User: The target is the FlgN protein from Lactobacillales.

Target sequence: MTEREFERQLQRFFRLLVKEKEYLIKGQGEKLIELVEKKEGFVPVIESYEGNLTDKCRELIQQIQRQQQENLLLTEQALSYQKTLMDAVKDNIQPAANTYSKYTEKATVQTAIIDQKI

Starting nanobody, numbered sequentially along the chain: QVQLVESGGGLVQPGGSLRLSCAASGFSIRMSAMTWVRQAPGKGPEWIATISILGDLYYDDSTKGRFTISRDNAKNTLYLQMTSLKPEDTALYYCAKGFLFLVAHRVGYLDYRGPGTQVTVSS

A model of the two together, with the target as the first chain:
């Protein structure tokens, strides 16, 4: 794989990450699942590159790193919101106040404040 | 097939030093972000340090200045140099392969990890 071909693969991967961001923001879980296989397909392509990293490749890699980090944060926010909803359901089902112990656990049981408040 | 094998752990006194090694096979560490993680008995896994493909170094605040991540691409080997060791550093230490360029501060986003090497810091 030439340096130019590697640059094109990096650009394709970056565009995929931008699309992933869009799906994360819009909550489009079905489309996110479709991206998983496409993202994994870049692993052998990128990891097999043995050439030099041009200045352009280094710039693309930095853009990719920033975008991956942003997408990870967005994913964590989505997962944290889901966990908050599940904890709220769990508290509503259990008679939660009957057996707490401040000594054994000051659980930061997040009483989920639902973010739809106006 | 991706394999990671850690070595260099052992028993050491407080204030001591160790160098951990992680031998990688089945992929090139040059083209992957590589991470050290530790897990103490009864605790969850804790991220320690990451080296990016570009060679940038990222450290958790609790070990910053005492631990140094490095790699030797020719030997396909990752290192963790540990100094000023404390009893709190007692843990099983793993290396892990990240997803391409991703610098993850959480263990749940790592593709592969090794069996680990035990570090015990005791008087």
């Amino acid at each position: 794989m030439t340096e130019r071909e590697f640059e094109r693969q990096l650009q394709r991967f970056f565009r995929l990450l931008v699309k992933e961001k869009e799906y994360l923001i819009k909550g489009q879980g079905e489309k996110l699942i479709e991206l998983v296989e496409k993202k994994e397909g870049f692993v052998p392509v990128i990891e097999s590159y043995e050439g030099n990293l041009t200045d352009k490749c280094r710039e693309l890699i930095q853009q990719i790193q920033r975008q991956q980090q942003e997408n990870l944060l967005l994913t964590e926010q989505a997962l944290s919101y889901q966990k908050t909803l599940m904890d709220a359901v769990k508290d509503n089902i259990q008679p939660a106040a009957n057996t707490y112990s401040k000594y054994t656990e000051k659980a930061t049981v997040q009483t989920a404040i639902i973010d739809q408040k106006i | 097939q991706v394999q990671l094998v850690e070595s260099g752990g052992g028993l050491v006194q407080p204030g001591g030093s160790l160098r951990l090694s992680c031998a990688a096979s089945g992929f090139s560490i040059r083209m992957s972000a590589m991470t050290w993680v530790r897990q103490a008995p009864g605790k969850g896994p804790e991220w320690i340090a990451t080296i990016s493909i570009l060679g940038d170094l990222y450290y958790d605040d609790s070990t910053k200045g005492r631990f140094t991540i490095s790699r030797d691409n020719a030997k396909n080997t990752l290192y963790l140099q540990m100094t000023s060791l404390k009893p709190e550093d007692t843990a099983l230490y793993y290396c892990a392969k990240g997803f391409l360029f991703l610098v993850a501060h959480r263990v749940g986003y790592l593709d592969y990890r090794g069996p680990g090497t035990q570090v015990t810091v005791s008087s």

Reply: Every structure and outcome here comes from a computational model judging predicted interfaces, so none is measured.

User: What does F101I do in the binder's CDR3?

Reply: Phe101 nestles among the target's Leu10, Phe13, Ile46, Ile61, Ile64 and Gln65. The candidate underperforms the starting design in silico. Isoleucine no longer reaches Leu10 or Phe13, the binder shifts, and its Phe99 and Tyr109 also lose contacts. This largely hydrophobic pocket between helices seems better filled by a broad, nonpolar ring.

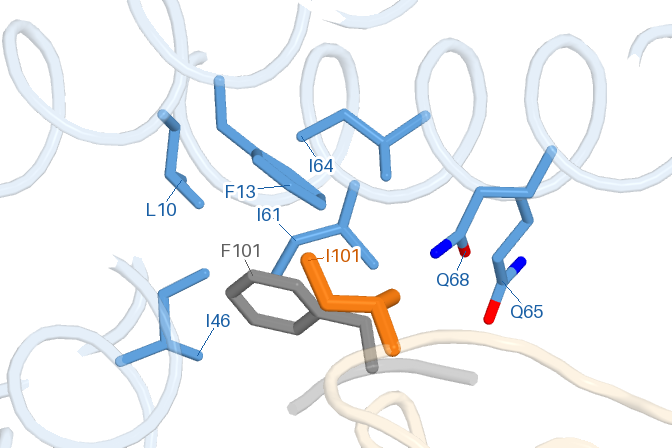
F101I, with the old side chain in gray, the new one in orange, and target residues including Leu10, Phe13 and Ile46 in blue. Dashes in these pictures mark polar contacts in a single prediction; the text counts only contacts that most of the models share.

User: How about S32I together with Y109L?

Reply: Ser32 in CDR1 grazes the target's Glu47, while Tyr109 in CDR3 lies against its Leu72 and Glu76. In silico, the pair underperforms the start. Ile32 adds no real contact, Leu109 keeps only Leu72, and binder Phe99 leaves target Lys39. Losing the tyrosine's reach may matter, but the two mutations cannot be separated here.

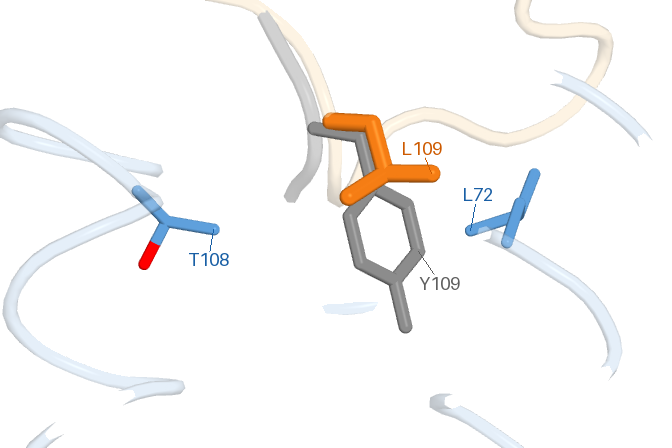
Y109L near target Leu72 and Thr108, with the old binder laid onto the new pose.

User: What happens with R30K?

Reply: Arg30 in CDR1 hydrogen-bonds to the backbone of Tyr49 and Gly51 in a target loop. Lysine here underperforms the start in silico. It only brushes target Glu50, the pose moves, and binder Tyr109 comes off target Glu76. Positive charge alone appears insufficient, probably because arginine's branched tip can donate hydrogen bonds to two backbone sites more readily.

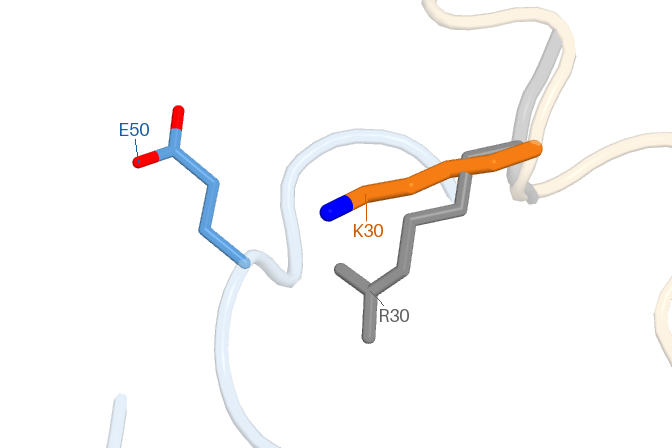
R30K beside target Glu50, with the old binder overlaid on the new pose.

User: And R30L, at the same position?

Reply: This again replaces the arginine bonded to the target's Tyr49 and Gly51. The candidate underperforms the start by a wide margin in silico. Leu30 finds no lasting partner, and the binder settles differently, with Met31 against target Tyr49 and Ile53 against target Ile61. Those gains apparently cannot make up for a side chain with neither charge nor hydrogen-bond donors.

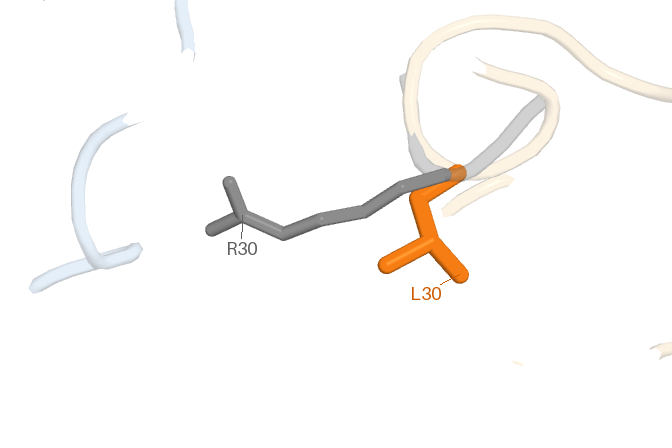
R30L, with the old binder laid onto the new pose and no target residue near enough to draw.

User: What about combining L54H and L100F?

Reply: Leu54 in CDR2 rests on the target's Arg58, Ile61 and Gln62, and Leu100 in CDR3 on its Phe13, Val43 and Ile46. This candidate heavily underperforms the start in silico. No reliable pose emerges, so its contacts are unknown. Histidine's polarity or phenylalanine's bulk could disturb these snug patches, though neither can be singled out.

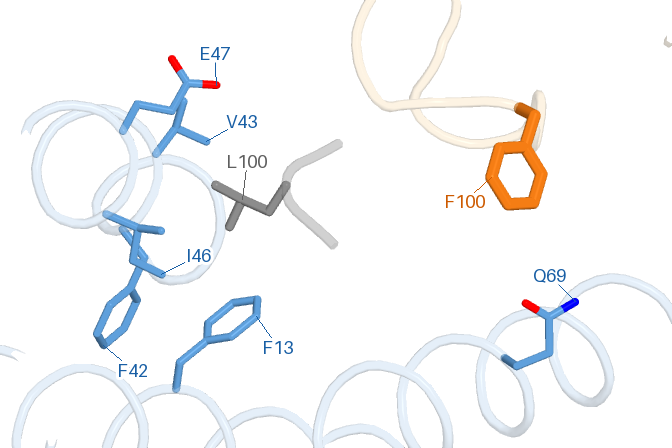
L100F laid onto the earlier design's pose, near target Phe13, Phe42, Val43 and Ile46.

User: How does L102R fare?

Reply: Leu102 in CDR3 leans on the target's Gln68 and Leu72, and its backbone hydrogen-bonds to Gln68. In silico, the mutation greatly underperforms the start, which remains the running best. The binder cannot be placed with confidence. One possibility is that a long, charged side chain is hard to accommodate against this stretch of helix.

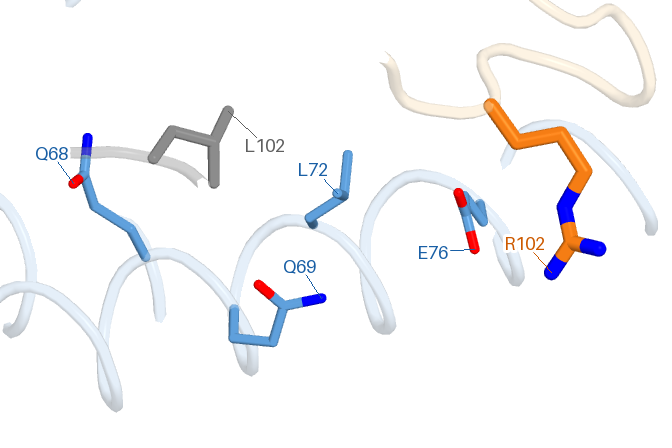
L102R laid onto the earlier design's pose, beside target Gln68, Gln69, Leu72 and Glu76.

User: What does F101Y do?

Reply: Phe101 occupies the pocket lined by target residues such as Leu10, Phe13 and Ile64. Tyrosine underperforms the start in silico. In a rearranged pose, it leaves that pocket to hydrogen-bond with target Lys39 and lie against Gln68, while several other contacts are reshuffled. The likely cause is the cost of burying a hydroxyl among nonpolar side chains.

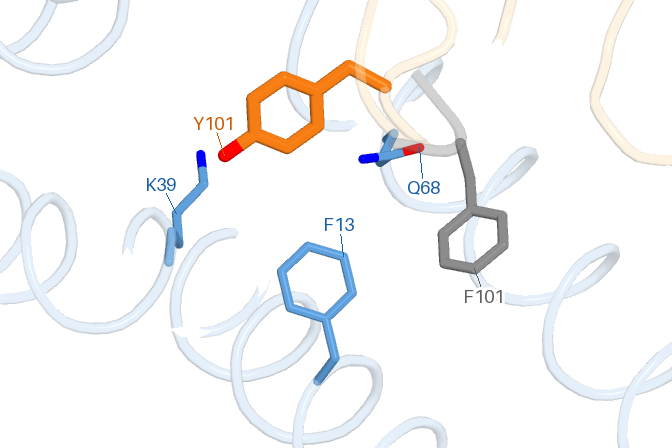
F101Y with target Phe13, Lys39 and Gln68, the old binder overlaid on the new pose.

User: What about F99Q?

Reply: Phe99 in CDR3 sits against the target's Lys39 and Val43. The candidate outperforms the start in silico and becomes the running best. Gln99 only skims target Gln68 and Ala107, and binder Tyr109 loses its packing against target Glu76. These contact changes do not explain the predicted gain.

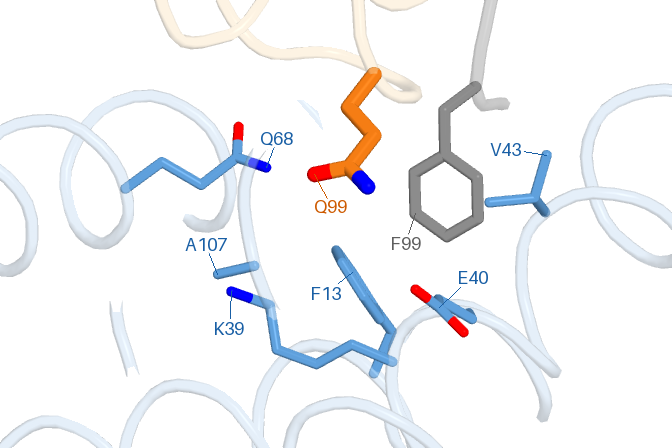
F99Q amid target residues including Lys39, Val43, Gln68 and Ala107.

User: With Gln99 carried forward, what do I53V and L110F do?

Reply: Binder Ile53 in CDR2 lightly touches target Leu53, and binder Leu110 in CDR3 just reaches target Gln110. The pair roughly matches the running best in silico and is not kept. Val53 grazes the target's Ile61 and Gln65, Phe110 grazes its Thr111, and binder Leu100 loses contact with target Phe42. Both positions stay marginal, which may be why little changes.

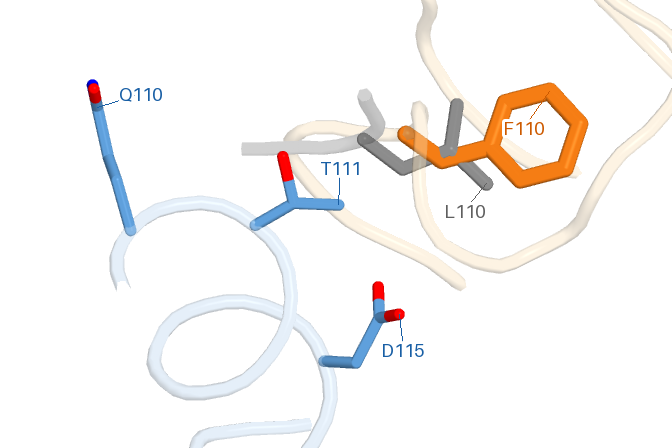
L110F near target Gln110, Thr111 and Asp115.

User: And F101L with A104L?

Reply: Phe101 fills its hydrophobic pocket, while Ala104, also in CDR3, brushes the target's Gln69 and Leu72. Together the mutations underperform the running best in silico. The binder shifts, leaving Leu101 in faint contact with target Gln68 and Leu104 without a stable partner. Neither is tested alone, but the result fits the pocket's apparent preference for phenylalanine over isoleucine and tyrosine.

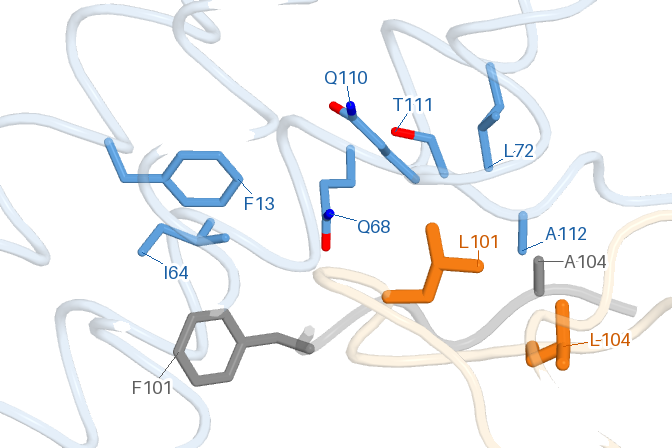
F101L and A104L, with target residues including Phe13, Ile64, Gln68 and Leu72.

User: What comes of I53V paired with L102G?

Reply: Binder Ile53 skims target Leu53, and Leu102 meets target Gln68 through both packing and a backbone hydrogen bond. In silico this candidate is about level with the running best, which stays. The pose moves and Gly102 has no consistent contact, while Val103 now rests on target Gln65 and Val53 grazes it. Leucine thus seems dispensable here, suggesting that L102R suffers more from what arginine brings than from what is removed.

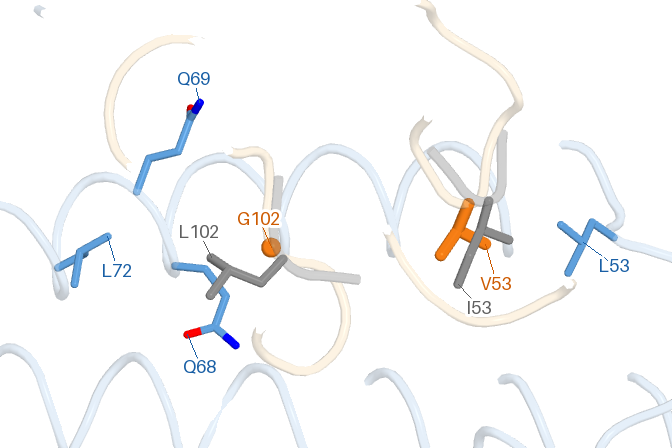
L102G and I53V, with target Leu53, Gln68, Gln69 and Leu72.

User: How about M31L plus G108E?

Reply: Met31 in CDR1 lies against the target's Phe6, Glu47 and Tyr49, and Gly108 in CDR3 just reaches its Thr108. The result is a near tie with the running best in silico, so neither mutation is kept. Leu31 loses Phe6, and Glu108 still only grazes Thr108. Binder Tyr112 gains contact with target Ile114, while Leu102 loses its hydrogen bond to target Gln68. Gains and losses may cancel.

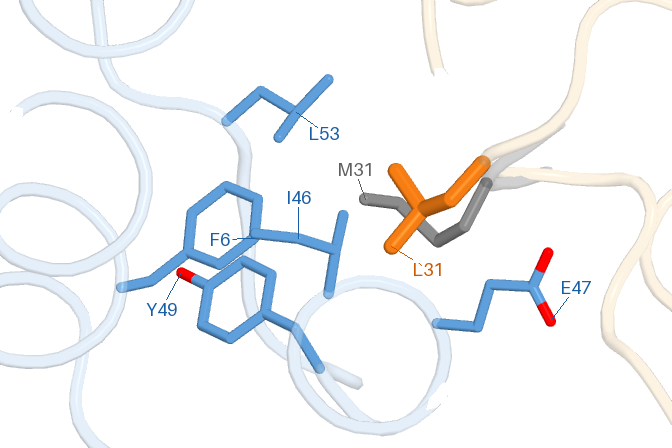
M31L among target Phe6, Ile46, Glu47, Tyr49 and Leu53.

User: What does G108K do alone?

Reply: Gly108 has only that faint contact with target Thr108. Lysine performs much like the running best in silico and is not adopted. It brushes target Thr111, and binder Leu100 slips off target Phe42. Since candidates with either charge here come out level, this side chain probably contributes little.

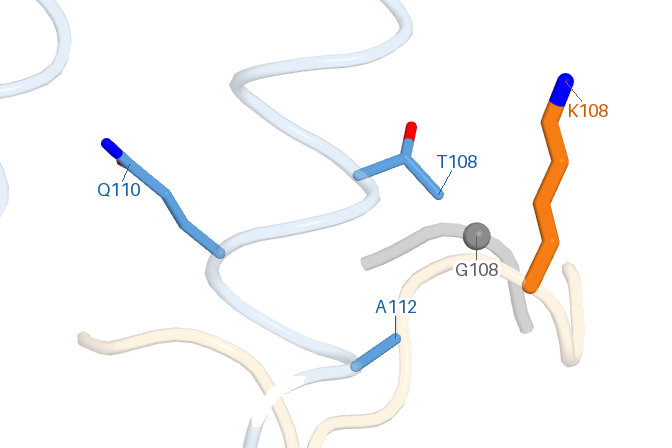
G108K near target Thr108, Gln110 and Ala112.

User: What happens with S32Y and I53V together?

Reply: In the running best, Ser32 has no persistent target contact, and Ile53 only skims target Leu53. This candidate outperforms it in silico, and both mutations carry forward. Tyr32 lies against target Glu47 and hydrogen-bonds to it, while Val53 lightly touches the target's Leu53, Ile61 and Gln65.

Elsewhere, binder Met31 gains target Ile46 and Tyr109 regains target Glu76. The binder gives up Lys97's salt bridge to Glu47, along with the packing of Arg30 on target Glu50 and Leu100 on target Phe13. Tyrosine plausibly helps by reaching a glutamate that serine and isoleucine at most graze, but no candidate isolates it.

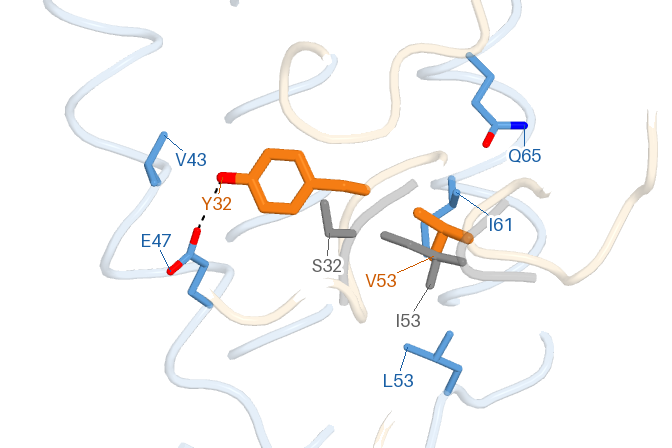
S32Y and I53V, with target Val43, Glu47, Leu53, Ile61 and Gln65.

User: From there, what does V53W do?

Reply: Val53 sits at the edge of the target's Leu53, Ile61 and Gln65. Tryptophan underperforms the running best drastically in silico, and no trustworthy pose is predicted. Isoleucine and valine both fit here, so the space is probably too tight for a double ring. Light contact need not mean spare room.

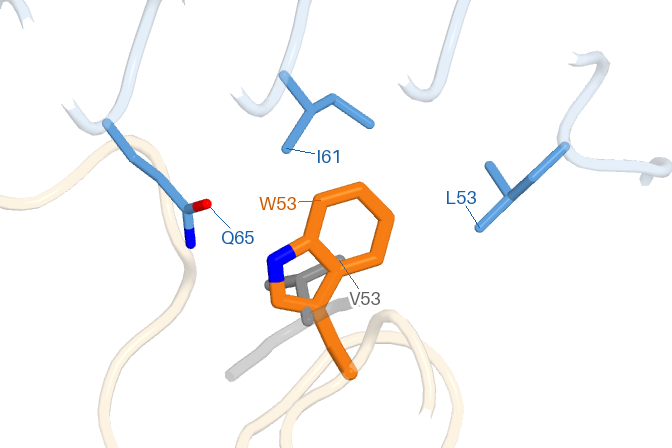
V53W laid onto the earlier design's pose, beside target Leu53, Ile61 and Gln65.

User: What about M31W with Y112M?

Reply: Met31 now rests on the target's Phe6 and Ile46, while binder Tyr112 has no stable target contact. In silico, the pair outperforms the running best and replaces it. Trp31 keeps both contacts, extends across the target's Glu47, Tyr49 and Leu53, and hydrogen-bonds to the backbone of Ile46. Met112 finds no steady partner. Binder Val53 settles against target Ile61, and Tyr32 stops packing on Glu47 but keeps its hydrogen bond. Tryptophan's broad ring and NH donor offer a likely explanation, although the two mutations are not tested separately.

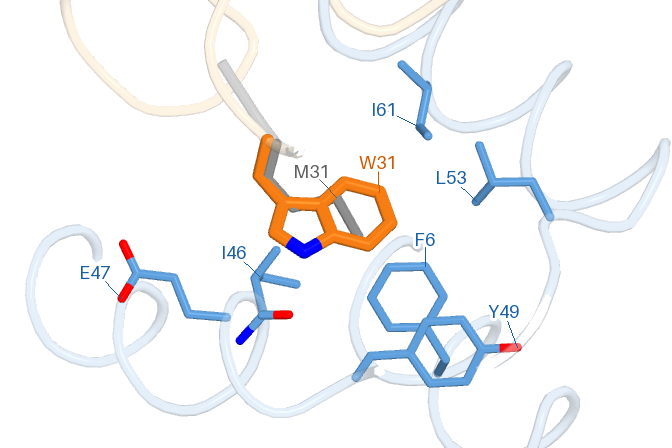
M31W among target Phe6, Ile46, Glu47, Tyr49, Leu53 and Ile61.

User: Which design is best overall?

Reply: The one carrying M31W, S32Y, I53V, F99Q and Y112M. It far outperforms the start in silico, and its interface is confidently predicted.

Its sequence: QVQLVESGGGLVQPGGSLRLSCAASGFSIRWYAMTWVRQAPGKGPEWIATISVLGDLYYDDSTKGRFTISRDNAKNTLYLQMTSLKPEDTALYYCAKGQLFLVAHRVGYLDMRGPGTQVTVSS

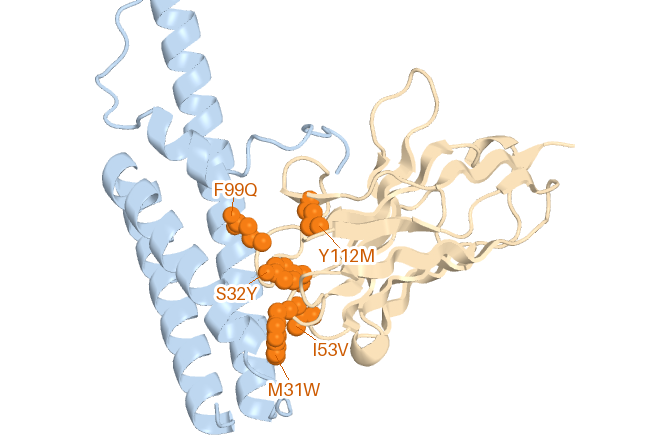
The whole final complex, with the target in pale blue, the binder in pale orange, and side chains that differ from the start as orange spheres.

User: What does this target want from a binder?

Reply: The predictions favor a hydrophobic center against the target's helices. Binder Phe101 fills the pocket formed by target Leu10, Phe13, Ile46, Ile61 and Ile64. Leucines flank it, with Leu100 on target Phe42, Val43 and Ile46, and Leu54 on target Arg58, Ile61 and Gln62. Binder position 53 suits a modest aliphatic side chain such as valine.

In CDR1, they favor side chains that reach out and donate hydrogen bonds: Arg30 to the target backbone at Tyr49 and Gly51, Trp31 to the backbone at Ile46, and Tyr32 to Glu47. In CDR3, the backbone at positions 100, 102 and 103 bonds to target Gln68 or Gln69, Arg106 and Tyr109 engage target Glu76, and Val107 and Gly108 meet target Ile113. Not all of these contacts are tested, and binder positions 108 and 110 look tolerant. Glutamine is preferred to phenylalanine at 99, for unclear reasons.

For predicted binding, avoid replacing Arg30 or Phe101, even with close relatives, and avoid arginine at 102 or tryptophan at 53. The pairs L54H with L100F and S32I with Y109L are also disfavored, though the share of each mutation is unknown.